Q: The target is a bacterial protein containing a HicB-like antitoxin domain of a toxin-antitoxin system, and the binder is a 94-residue minibinder.
Target sequence: MNYLVIIEKVGKDYSAYLPDVPGCLAKGRTKEETLKNIKLSFNVHVQVLEEDGIQLPKPKTEAKYISV
Starting binder sequence: MEELKKKYHKKMMGLIPEIIAEVRKENPELSEPMIKRISQQLELLVTLFVKNPTQRKLDLYSGIIKFLGKMFNVEEETDKLVDAMKEFLKKANN

Modelled complex:
Amino acid sequence: MNYLVIIEKVGKDYSAYLPDVPGCLAKGRTKEETLKNIKLSFNVHVQVLEEDGIQLPKPKTEAKYISV
Amino acid sequence: MEELKKKYHKKMMGLIPEIIAEVRKENPELSEPMIKRISQQLELLVTLFVKNPTQRKLDLYSGIIKFLGKMFNVEEETDKLVDAMKEFLKKANN
């Protein structure tokens, strides 16, 4: 199962979130660290939902680049 | 029990705007989508905690909230939310 990750440069750092999983977010000093941290955040988020028997939302967001 | 939940739900939800204000101050280049995601995460944790407060949830949720506080340099503000959760759990178990 694959979720889209949005990575944004914020000053010298990076932030990330999953558009399809509200509350799943991370920050890091590099893109690589940020991706590692969003995976950890996702695993913790799964635990939060499981405690109350809530299912993960299905991935549905897609991103495209357009030429302008 | 319902009055206690209502009181602490209001108290905890009221802390979220204060945390967000400090996040903005400490992280001026942070995007509005990221601000919204931080708020959404805190709101979810408050809602689920008030619904069924347990020590297991307190341990898990406080870890998440404290990590957020470190991540965005707002530990003082996020600690107030953790303290409110601890207070609520203590009273709910009484």
Every structure and outcome discussed here is computed, not measured, so real experiments could show different binding effects. The first mutation is L44G, in the binder's helix 2. Leu44 makes only marginal contact with the target's His45 and Leu49. What happens when it becomes glycine?

A: The mutation is predicted to be strongly deleterious, so the starting design remains the best design so far. Gly44 has no steady contact with the target. The old contacts were slight, so they don't fully explain so large a drop; losing a greasy side chain beside the target's helix is a plausible part of it.

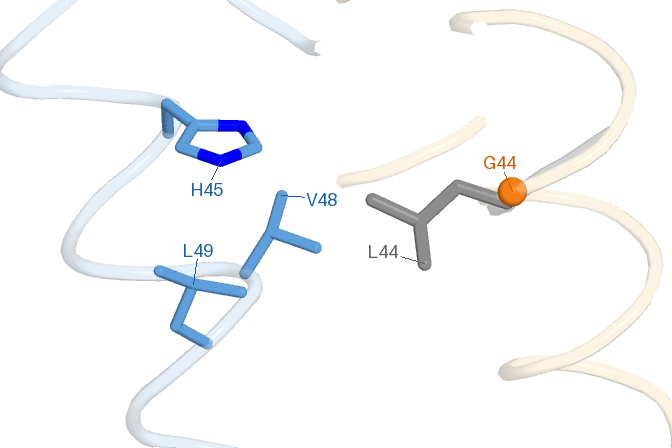
L44G, with the old side chain in gray, the new residue in orange and the target's His45, Val48 and Leu49 in blue. These views use one predicted model apiece and draw its polar contacts as dashes; only those that persist from model to model count as bonds in the text.

Q: What about L44N, which puts a polar side chain at the same position instead of removing the side chain?

A: The predicted effect is again negative, and large; the starting design stays in place. Asn44 finds no steady partner on the target either. Elsewhere, the binder's Tyr61 gains a hydrogen bond to the target's Asp52, while Pro33 loses its contact with Tyr17 and Arg37 loses its contacts with Pro19. Like glycine, asparagine lacks leucine's greasy bulk, which probably matters here.

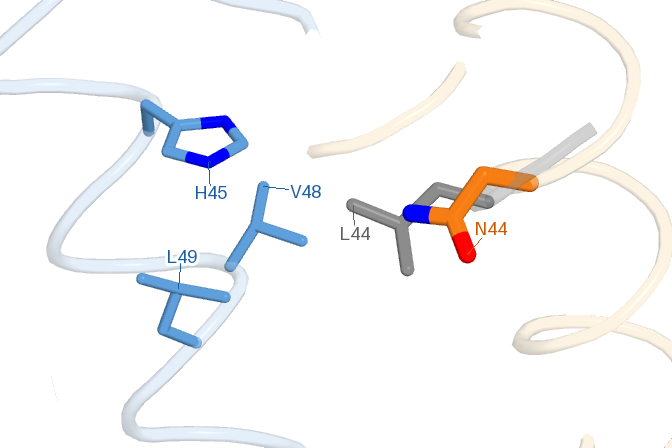
L44N, shown with the target's His45, Val48 and Leu49.

Q: Next is Y61V, in helix 3. Tyr61 rests against the target's Val48, and valine is also nonpolar but much smaller. Does it do the same job?

A: By the score, this variant is inferior to the starting design, though the drop is not as severe as at position 44. Val61 still touches Val48. Around it, Arg56 gains a hydrogen bond to the target's Gln47 and Leu60 reaches Val44, but the contacts of Pro33 with Tyr17 and of Arg37 with Pro19 disappear. The likely reason is size: valine offers less surface than an aromatic ring. The starting design is kept.

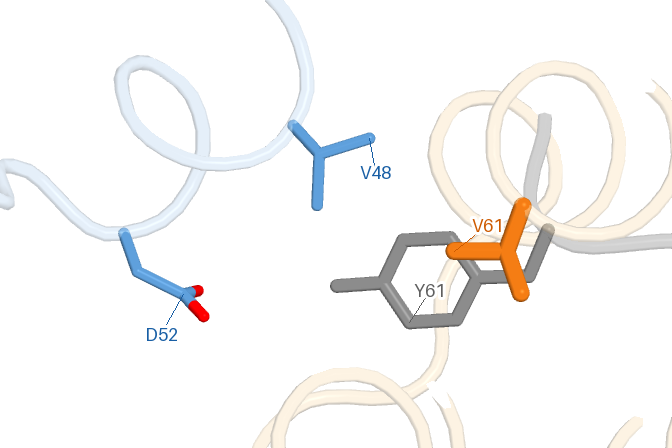
Y61V, shown with the target's Val48 and Asp52.

Q: Now two mutations arrive together in helix 2, R37I and Q41I. Arg37 lies against the target's Tyr17 and Pro19 and hydrogen-bonds to the backbone of Pro19. Gln41 sits against Gly23 and hydrogen-bonds to its backbone. What do two isoleucines do?

A: The pair is predicted to be neutral, so neither mutation is carried forward. Ile37 packs against Tyr17, Gly23 and Leu25, and Ile41 keeps its contact with Gly23. Both original hydrogen bonds go, but the neighboring Gln40 now makes one to the backbone of Gly23. Greasy contact may be making up for lost polar contact, although the pair can't show what either mutation does alone.

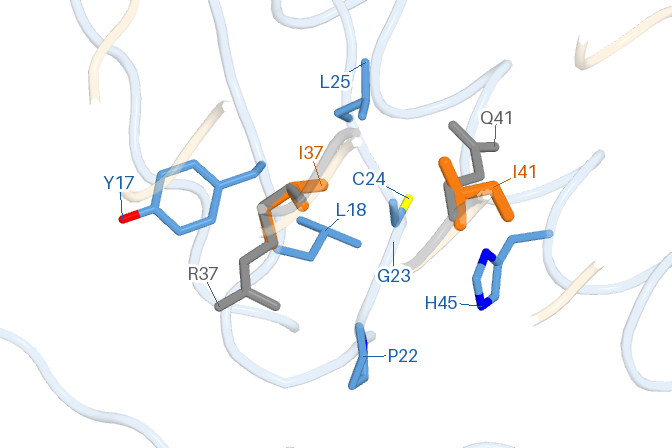
R37I and Q41I, shown with target residues including Tyr17, Gly23 and Leu25.

Q: Another pair, K57A and L60Q, falls in helix 3. Lys57 forms a salt bridge with the target's Asp52, and Leu60 packs against Gln47 and Val48. How does this variant fare?

A: It is much less likely to bind, by the model, and the starting design stays. The complex is no longer placed with confidence, so there are no new contacts worth reading. The variant gives up a positive charge facing an acidic residue and a greasy side chain facing Val48; either loss, or both, could be responsible.

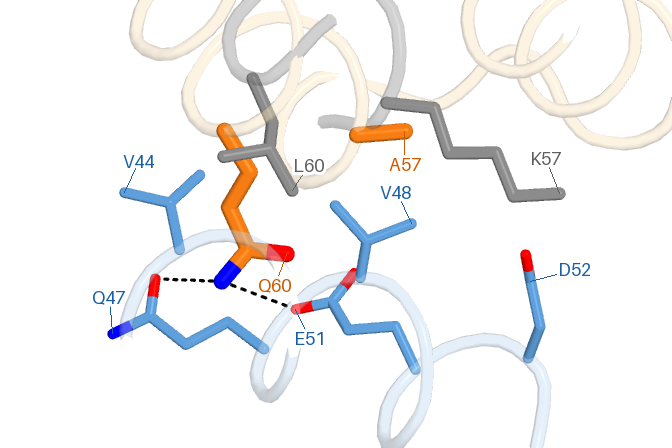
K57A and L60Q, shown with the target's Val44, Gln47, Val48, Glu51 and Asp52.

Q: E29D shortens an acidic side chain in the loop before helix 2. Glu29 hydrogen-bonds to the backbone of the target's Gly11. Does the length matter?

A: The model sees essentially no change, and the starting design is retained. Asp29 loses the hydrogen bond and makes only fleeting contact with Val10 and Gly11, probably because it is shorter. That bond seems to contribute little to the predicted binding.

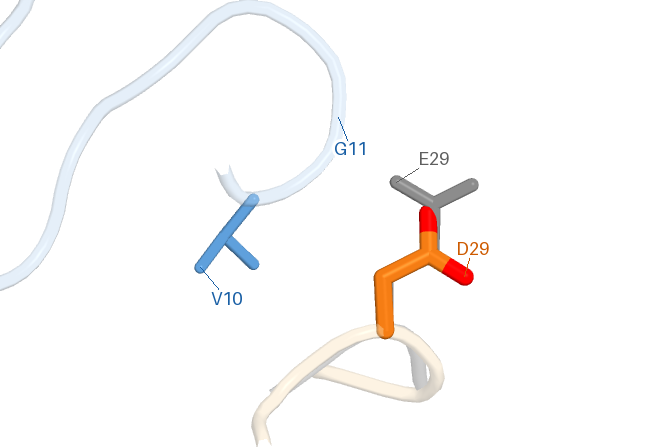
E29D, shown with the target's Val10 and Gly11.

Q: Back in helix 2, Q41K replaces a neutral polar residue with a positively charged one. Gln41 touches the target's Gly23 and hydrogen-bonds to its backbone. What does lysine do there?

A: This mutation is predicted to improve binding, and the variant becomes the best design so far. Lys41 keeps both interactions with Gly23 and adds a hydrogen bond to His45. Nearby, Arg37 exchanges Pro19 for Leu25 as a packing partner, Gln40 picks up Pro22, and Met71 lets go of Ala26. Lysine's longer side chain plausibly helps it reach the extra partner.

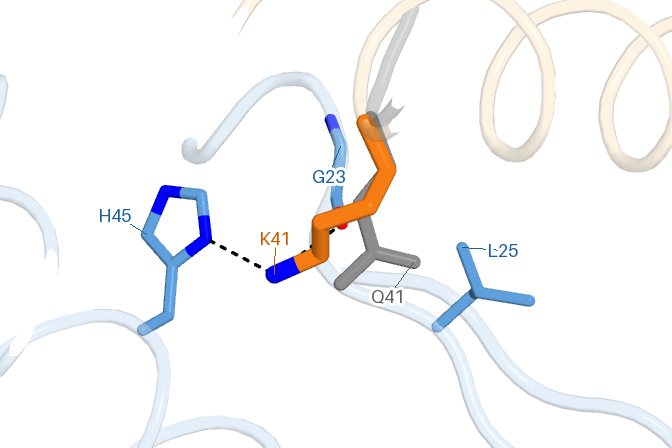
Q41K, shown with the target's Gly23, Leu25 and His45.

Q: With Lys41 now in place, N52R and L60F come together. Asn52, in the loop between helices 2 and 3, has no steady contact with the target. Leu60 packs against Gln47 and Val48. What follows?

A: The predicted effect is positive, and both mutations are carried forward. Arg52 forms a salt bridge with the target's Asp52 and hydrogen-bonds to the backbone of Glu51. Phe60 keeps Leu60's partners and adds Val44. A positive charge near acidic residues and a larger greasy side chain near Val44 and Val48 both make chemical sense, but the two gains can't be separated.

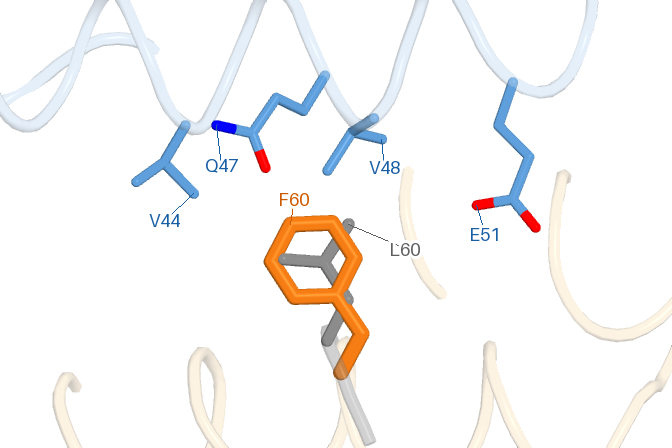
L60F, shown with the target's Val44, Gln47, Val48 and Glu51.

Q: R56E and I64W are the next pair, both in helix 3. Arg56 has a salt bridge with the target's Glu51, and Ile64 packs against Val44. How does the variant compare?

A: It ranks far below the best design so far, which is unchanged. Glu56 places a negative charge close to the negative Glu51. Trp64 holds on to Val44 and also reaches Ser41. Repulsion between like charges is a reasonable suspect, but the bulky tryptophan can't be cleared, since the two were never tried apart.

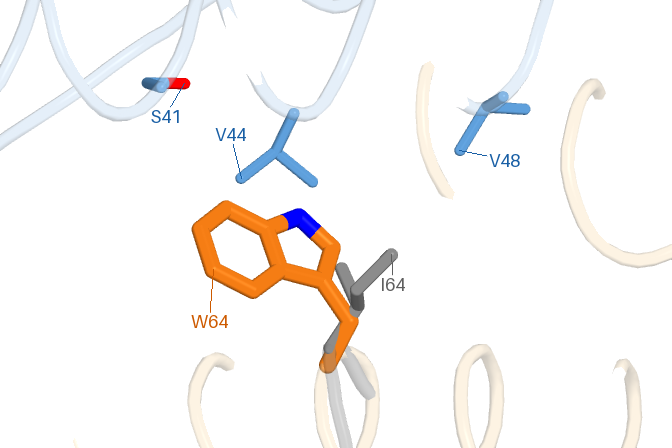
I64W, shown with the target's Ser41, Val44 and Val48.

Q: K41R keeps the positive charge at position 41 but changes its shape. Lys41 touches Gly23, hydrogen-bonds to its backbone and hydrogen-bonds to His45. Is arginine any different?

A: The two are predicted to be equivalent, so Lys41 stays. Arg41 preserves the interactions with Gly23, adds packing on Leu25, and hydrogen-bonds to Ser41 of the target rather than His45. The shared positive charge may be why the swap costs nothing.

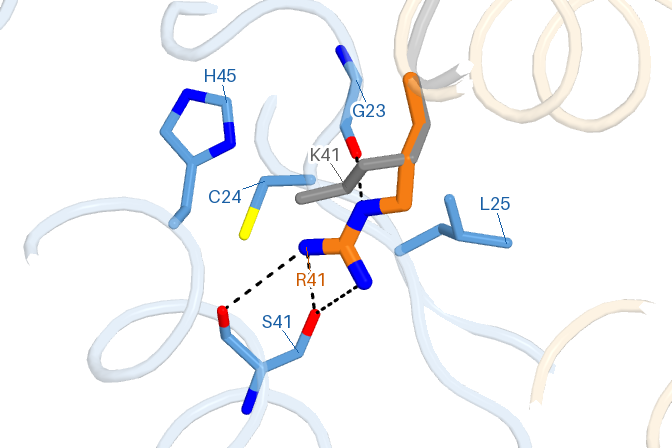
K41R, shown with target residues including Gly23, Leu25, Ser41 and His45.

Q: K90A removes a charged side chain from helix 4, where Lys90 has no steady contact with the target. Does the model respond?

A: Barely, if at all: the mutation is predicted to be neutral and isn't adopted. Ala90 has no steady contact either, which fits a position away from the interface.

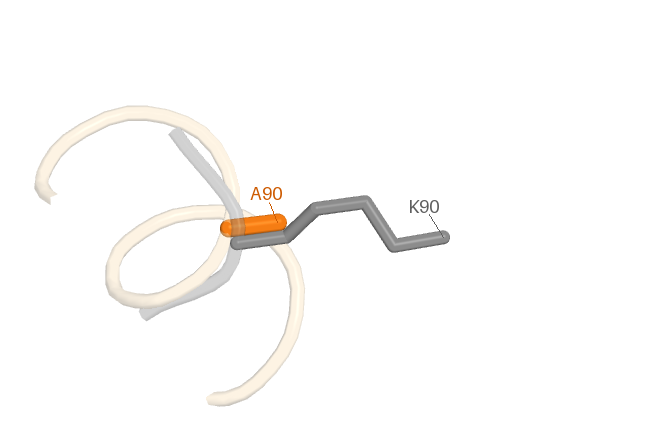
K90A, at a position with no target residue close enough to draw.

Q: R37Q and K57E are tried together, in helices 2 and 3. In the best design so far, Arg37 packs against the target's Tyr17, Gly23 and Leu25 and hydrogen-bonds to the backbone of Pro19. Lys57 packs on Glu51 and has a salt bridge with Asp52. What happens?

A: Binding is predicted to hold steady, with no gain to justify a change. Gln37 keeps Tyr17 and Leu25 and hydrogen-bonds to the backbone of Gly23, while Gln40 loses its own bond there. Glu57 sits close to Glu51, a pairing of like charges that might be expected to hurt. Phe60 gains contact with Glu51, but the contacts don't settle why the total comes out even.

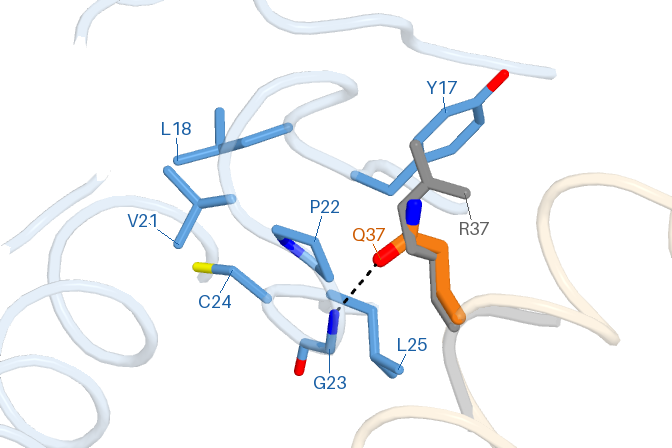
R37Q, shown with target residues including Tyr17, Pro22, Gly23 and Leu25.

Q: K41E reverses the charge at position 41, where lysine interacts with Gly23 and His45. Can glutamate take over?

A: The mutation is predicted to impair binding severely, so Lys41 remains. Glu41 still touches Gly23 and hydrogen-bonds to His45, but its bond to the backbone of Gly23 is gone. Those contacts look too similar to account for such a large loss; the reversed charge is the likelier cause.

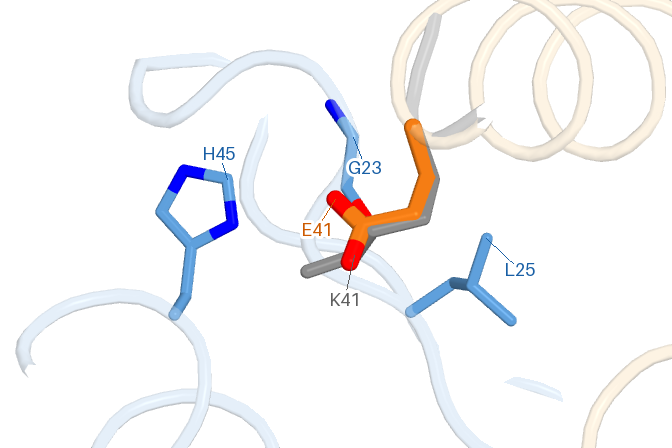
K41E, shown with the target's Gly23, Leu25 and His45.

Q: M85L exchanges one greasy residue for another in helix 4. Met85 has no steady contact with the target. Any effect?

A: This variant and the best design so far are level, by the model, and Met85 is kept. Leu85 touches nothing on the target, though Arg37 gains contact with Pro22. A similar side chain away from the interface would be expected to change little.

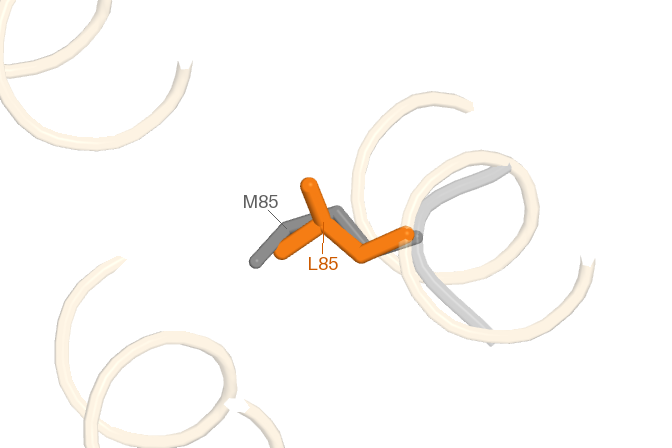
M85L, at a position with no target residue close enough to draw.

Q: L68I, in helix 3, is another subtle swap. Leu68 only grazes the target's Leu25. What does isoleucine change?

A: Nothing that the prediction registers, so Leu68 stays. Ile68 loses even that faint contact with Leu25, which suggests the contact carried little weight.

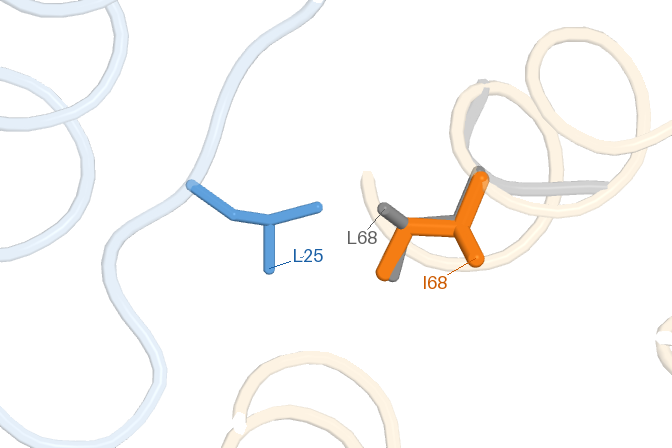
L68I, shown with the target's Leu25.

Q: R37A trims position 37 to a small side chain. Arg37 packs against the target's Tyr17, Gly23 and Leu25 and hydrogen-bonds to the backbone of Pro19. What is the result, with nothing else altered?

A: The variant is superior by the score and becomes the best design so far. Ala37 touches only Leu25, while Ile38 gains contact with that same residue and Lys41 loses its hydrogen bond to the backbone of Gly23. Fewer contacts alongside a better prediction is a puzzle the contacts don't resolve. Perhaps a small nonpolar residue simply suits the spot beside Leu25.

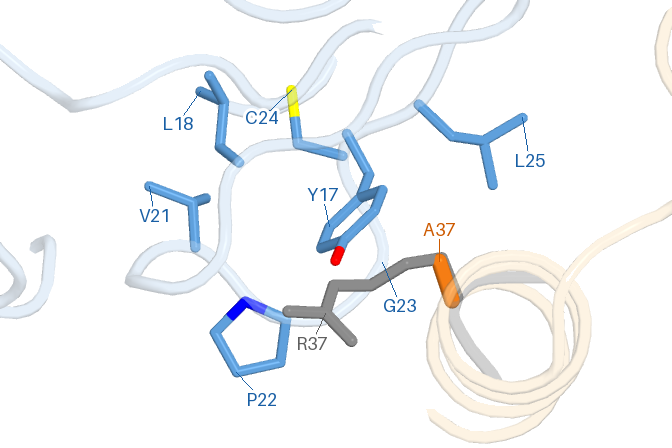
R37A, shown with target residues including Tyr17, Pro19's neighbor Leu18, Gly23 and Leu25.

Q: Which design is best overall, and what does it contain?

A: It is this last variant, which combines R37A, Q41K, N52R and L60F. It ranks far above the starting design, and its interface is predicted with confidence.
Final binder sequence: MEELKKKYHKKMMGLIPEIIAEVRKENPELSEPMIKAISQKLELLVTLFVKRPTQRKLDFYSGIIKFLGKMFNVEEETDKLVDAMKEFLKKANN

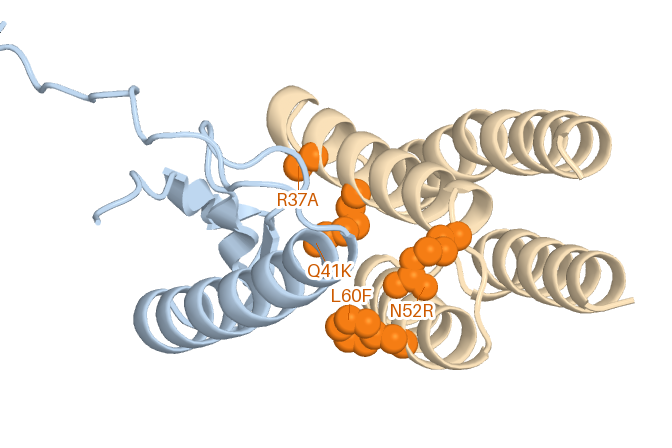
The whole final complex, with the target in pale blue, the binder in pale orange and the side chains that differ from the start as orange spheres.

Q: So what does this target want from a binder?

A: The predictions favor a greasy core bordered by positive charge. Against the target's helix, around Val44, Val48 and Leu49, position 44 wants leucine rather than glycine or asparagine, and position 61 wants tyrosine rather than valine. Phenylalanine looks good at position 60, though it arrived with N52R, and glutamine there failed only alongside K57A.

Near the acidic Glu51 and Asp52, arginines at 52 and 56 and lysine at 57 make fitting salt bridges. The evidence for each is shared with a partner mutation, and K57E was tolerated alongside R37Q, so this is a leaning rather than a rule. At position 41, lysine or arginine is favored and glutamate is the clear thing to avoid. At position 37, small and nonpolar alanine beats arginine, while isoleucine and glutamine were only neutral, each in a pair.

Positions 29, 68, 85 and 90 tolerated the conservative or trimming changes tried, so they seem poor places to look for gains. Met34, Leu45, Leu48 and Phe72 also line the predicted interface with greasy contacts, but they were never varied, so their importance remains an open question.